A glutamate juts from a helix of the Bacteroidota dTTP/UTP pyrophosphatase, and the CDR3 loop of a designed nanobody gathers around it, offering hydrogen bonds from both side chains and backbone. Beside it lie a hydrophobic patch and an exposed strand.

The target sequence: MDILNQKLVLASKSPRRSQLLRQAGFSFDIRPLDVPEDYPPEIDPLEVAPFLAKKKADGGKHLLQEGEILLTADSVVILNGKIYEKPQGQEDAHRILRQLSGNVHTVVTGVCLSDGQREKVFAGHSKVHFGELSEEEIAYYVEACKPYDKAGAYAIQEWIGLCKIHKIEGTYANIMGLPVDLVYAELAGFLKA

The starting nanobody: QVQLVESGGGSVQAGGSLRLSCAASGYTSSIQALGWFRQAPGKEREGVAALETSDGRTYYADSVKGRFTVSLDNAKNTVYLQMNSLKPEDTALYYCAATFLSLNPRLPQGYYSYWGQGTQVTVSA

Residues are numbered sequentially along each chain, not by an antibody scheme. Nothing here is measured in a lab: the structures are predicted, and every outcome is computed from them.

That glutamate is the target's E47, and its partners in the starting binder are T99, F100 and S113. Binder L101 rests on target P50 and F122, binder S102 pairs with the strand at V121, and Y27 in CDR1 reaches target P40, E42 and F51.

The first trial is S102Y. With it in place, the binder is predicted to fall far short of the starting design. The serine sits against target K120 and V121, hydrogen bonding to the V121 backbone through both its own backbone and its hydroxyl. The tyrosine variant has no reliable pose, but a plausible reading is that the ring cannot fit so close to the strand.

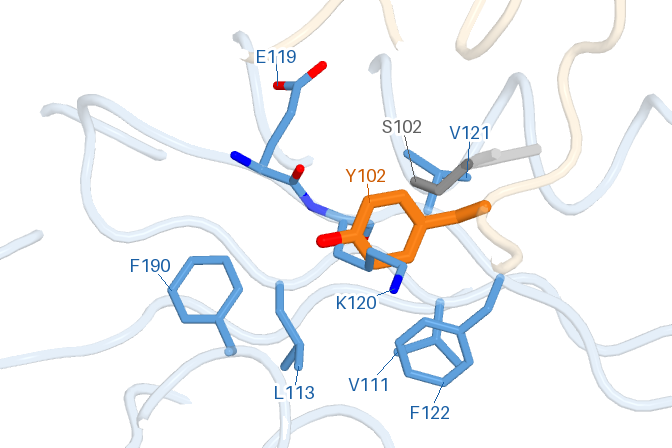
S102Y laid onto the earlier pose near target K120, V121 and F122, with the old side chain gray, the new one orange and target residues blue. In every panel, a dashed line is a polar contact in that particular model; some don't hold up in repeat predictions, and the text doesn't count them.

The predicted consequence of F100N is greatly weakened binding. Binder F100 lies across target I43, E47 and F51 while its backbone bonds to E47. The variant cannot be placed with confidence, and a small polar amide is probably a poor cover for that largely greasy surface.

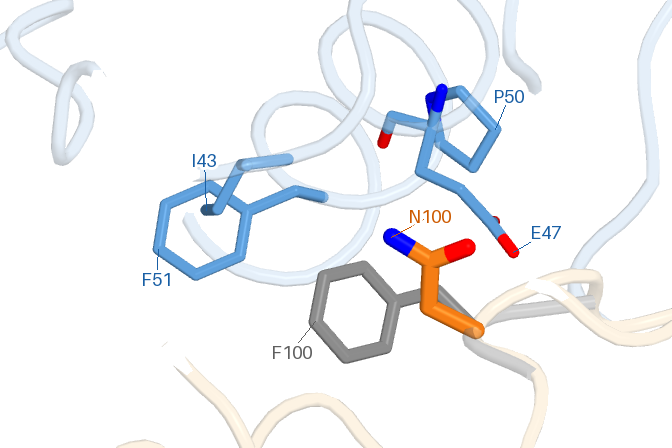
F100N laid onto the earlier pose, with target I43, E47, P50 and F51.

N104S/P105G, when placed in the starting design, leaves modelled binding about where it was. Neither original CDR3 residue holds a steady contact. The new serine finds a hydrogen bond to target E186 and the glycine finds no partner. An added bond need not bring a net gain, and the pair is set aside.

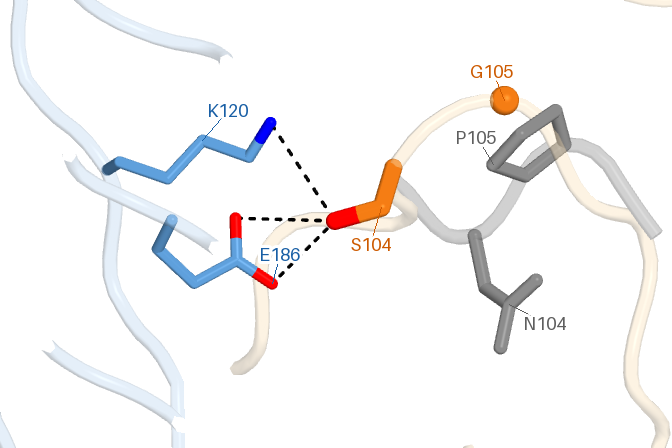
N104S/P105G near target K120 and E186, with the old binder laid onto the new pose.

In silico, the L107N/Y111F variant's affinity improves over the start. In CDR3, position 107 stays off the target, while 111 goes from grazing target E47 to leaning on L46. Binder Q1 loses its backbone bond to target E42. Dropping the hydroxyl may suit a leucine neighbour, though neither edit is tested alone. Both are carried forward.

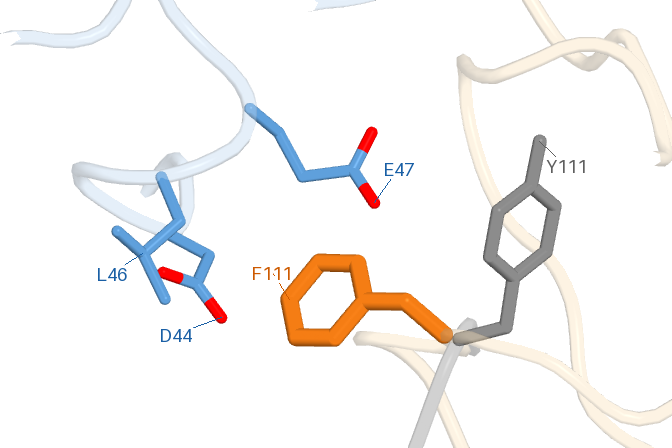
Y111F with target D44, L46 and E47.

Here's what A33T/N104S/G110S does to this binder: it raises predicted affinity. None of these positions, one in CDR1 and the others in CDR3, steadily touches the target before or after. Elsewhere, binder Y27 gains contact with target E42 and I43, and binder S113 loses a hydrogen bond to target D44. The effect may be indirect, through loop shape, and all three edits join the best design so far.

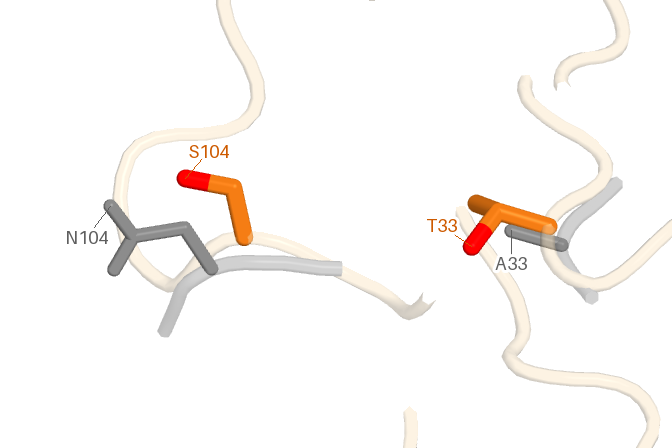
N104S and A33T, with no target residue near enough to draw.

The short version for R57Y: likely worse binding, by prediction. R57 in CDR2 sits near target K120, so removing a positive charge might look helpful. The tyrosine makes no lasting contact, and the contacts do not explain the decline. The arginine stays.

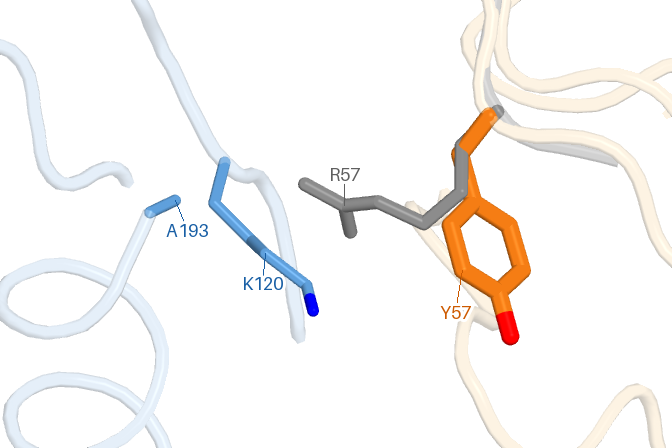
R57Y with target K120 and A193.

With S102V/S113R in place, the modelled binder appears to underperform the best design so far by a wide margin. Valine lacks the hydroxyl that binder S102 offers target V121. Arginine might complement target D44 and E47 in charge, but it is much bulkier than the serine that nestles there and bonds to E47. No trustworthy pose emerges, and either edit could be responsible.

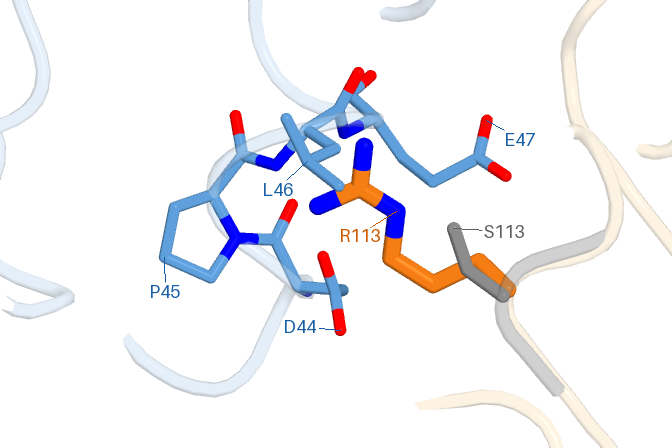
S113R laid onto the earlier pose, with target D44, P45, L46 and E47.

The computed consequence of P105G alone is weakened binding. Neither residue at this CDR3 position engages the target, so the contacts offer no explanation. Glycine may loosen a loop that proline restrains. If so, the cost depends on context, since the same edit paired with N104S made little difference to the starting design.

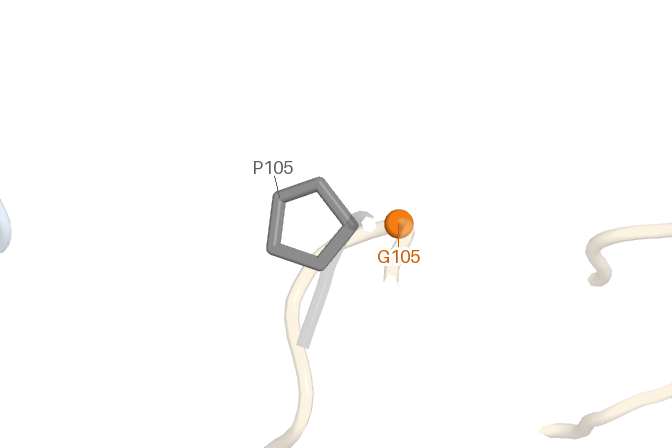
P105G, with no target residue within drawing range.

T99N, when placed in the best design so far, shifts predicted binding sharply for the worse. The CDR3 threonine hydrogen bonds to target E47, which asparagine only brushes. Binder L101 also slips off target A123, and binder Y114 loses its packing against D44 and E47. Both side chains can donate a hydrogen bond, so the donor's exact placement probably matters.

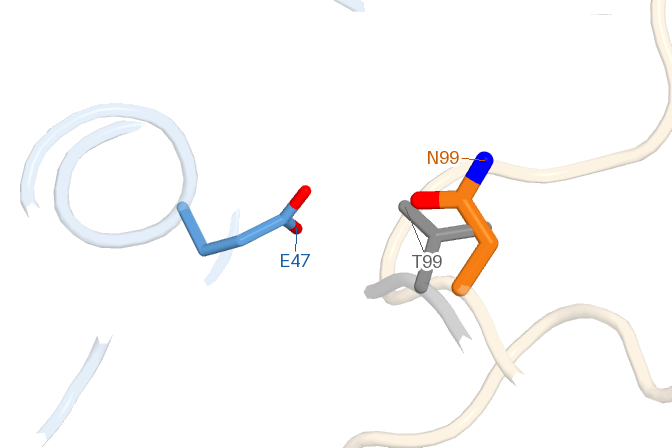
T99N beside target E47.

In silico, the Q109F variant's affinity rises above that of the best design so far. Neither side chain at this CDR3 position settles on the target. Binder Y27 parts from target I43 and binder S30 from target F51, which leaves the gain unexplained. The edit is carried forward.

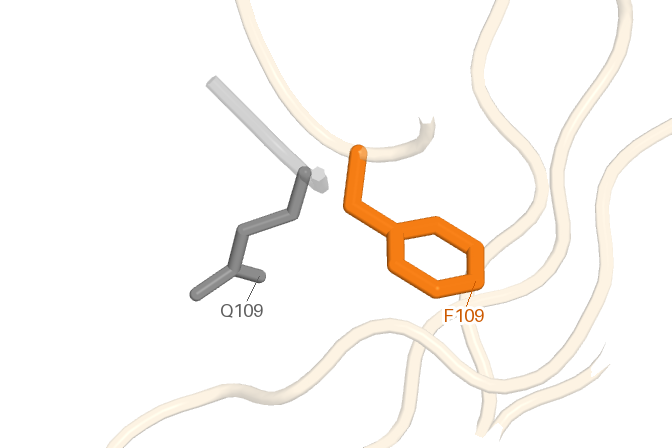
Q109F, with no target residue close enough to show.

Here's what S29F/P108S/F111L does: it lowers expected affinity a great deal. Beforehand, S29 in CDR1 skims target K54, binder P108 has no stable contact, and binder F111 now rests against target H125. The variant's pose is too uncertain to read. Added bulk, a looser CDR3 or the lost ring could each contribute.

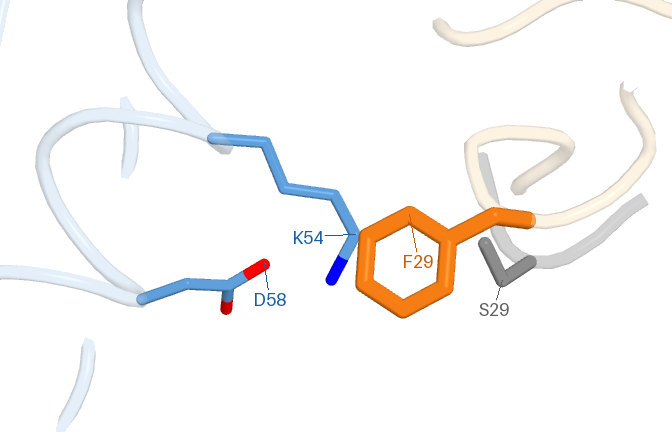
S29F laid onto the earlier pose, with target K54 and D58.

The short version for Y27N: much worse binding is predicted. The CDR1 tyrosine lies against target P40 and E42 and hydrogen bonds to E42. Asparagine keeps none of this, presumably because it is too short, and binder Q32 also loses its bond to target E119.

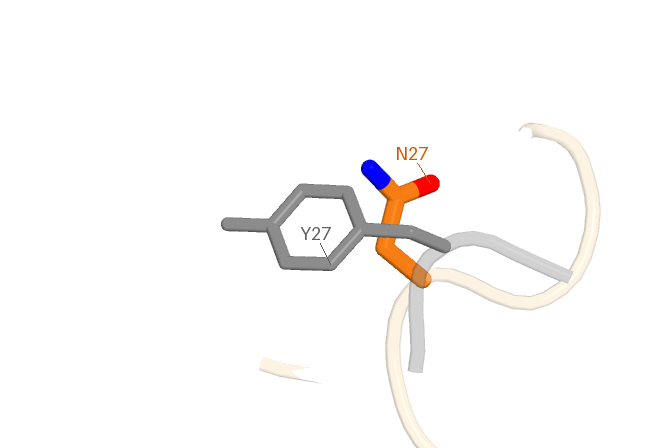
Y27N, with the old binder laid onto the new pose and no target residue near enough to draw.

With T99K/L101E/S113H in place, the binder is predicted to trail far behind the best design so far. In CDR3, K99 hardly reaches target E47, and H113 touches target D44, L46 and E47 without the serine's hydrogen bonds. E101 gains bonds to target H125 and the A123 backbone but leaves P50 and V121. The lost E47 bonds are a plausible cause, echoing T99N, though the edits cannot be separated.

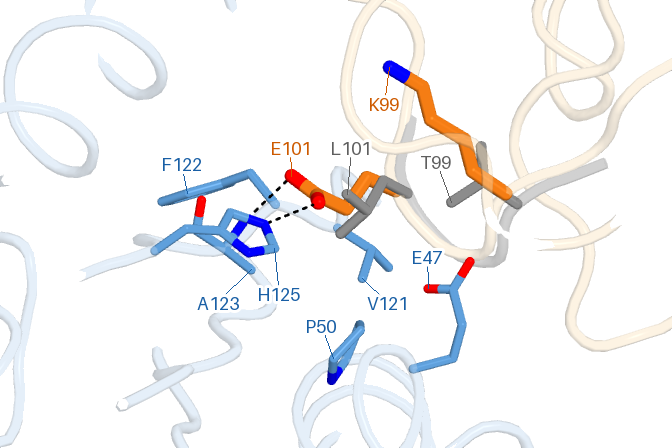
L101E and T99K with target E47, P50, V121, F122, A123 and H125.

The modelled consequence of Q32E is weaker binding. The CDR1 glutamine hydrogen bonds to target E119 and touches V121. Glutamate keeps the V121 contact and forms a salt bridge with target K54, while binder E52 forms another with target K120. But the edit also replaces the bond to E119 with a nearby like charge, which seems to outweigh those gains.

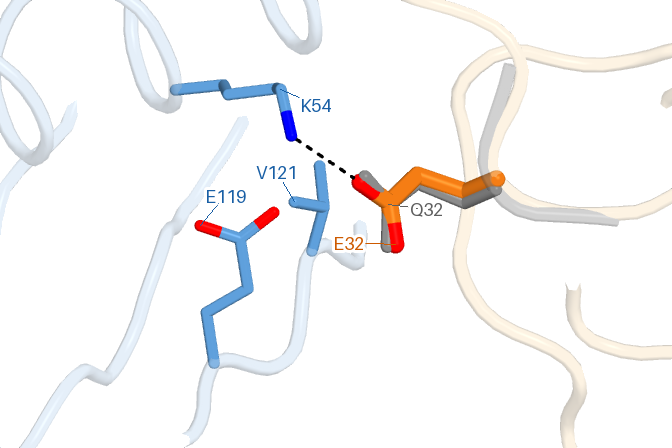
Q32E with target K54, E119 and V121.

Y112S, when placed in the best design so far, shifts computed binding unfavorably. The CDR3 tyrosine only grazes target E47, and the serine only grazes L46. Next door, however, binder F111 loses target H125, and binder S113 loses its backbone bond to E47. The ring may serve to hold its neighbours in position.

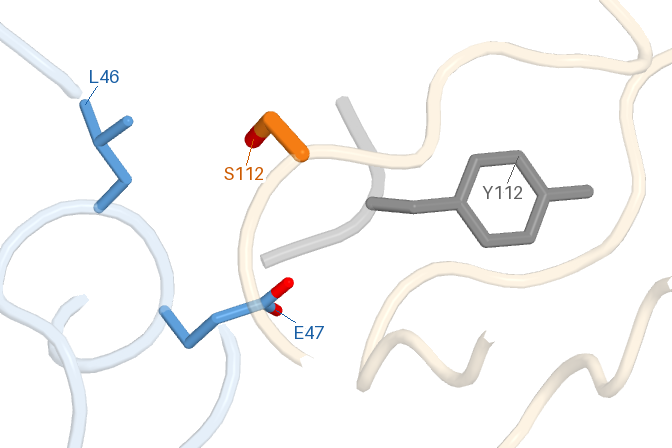
Y112S with target L46 and E47.

The best design overall carries A33T/N104S/L107N/Q109F/G110S/Y111F. It has a confidently modelled interface and is predicted to bind far better than the start.

Its sequence: QVQLVESGGGSVQAGGSLRLSCAASGYTSSIQTLGWFRQAPGKEREGVAALETSDGRTYYADSVKGRFTVSLDNAKNTVYLQMNSLKPEDTALYYCAATFLSLSPRNPFSFYSYWGQGTQVTVSA

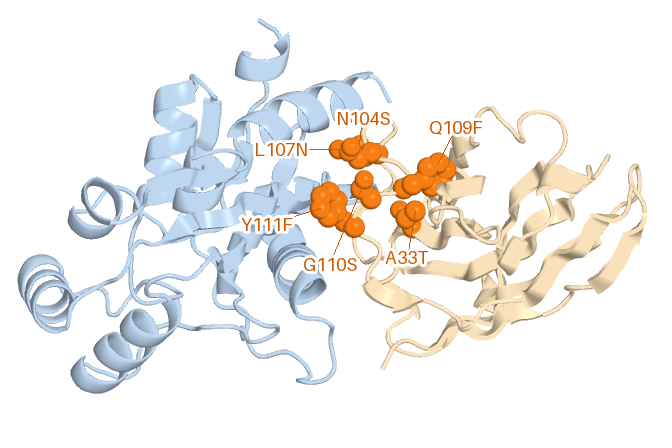
The whole final complex, with the target pale blue, the binder pale orange and side chains that differ from the start as orange spheres.

For this target, the predictions favor small hydroxyl side chains around E47, supplied by binder T99 and S113, with Y114 alongside bonding to the target's D44 backbone. They favor hydrophobic cover from binder F100 over target I43 and F51, and probably from L101 over P50 and F122, with a small serine at 102 pairing to the strand at V121. The evidence for L101 and S113 comes only from contacts and combined edits. In CDR1, they favor a tyrosine at 27 that reaches target E42 and a neutral glutamine at 32 facing E119.

The predictions argue against bulk at binder position 102, a short amide at 27, 99 or 100, and negative charge beside target E119. Variants that bring lysine or arginine toward E47 also fare badly, though always alongside other edits. Binder R57, P105 and Y112 are worth keeping despite having little direct contact. The predicted gains come from the margins of the interface, mostly in CDR3 between 104 and 111, with the central contact residues left intact.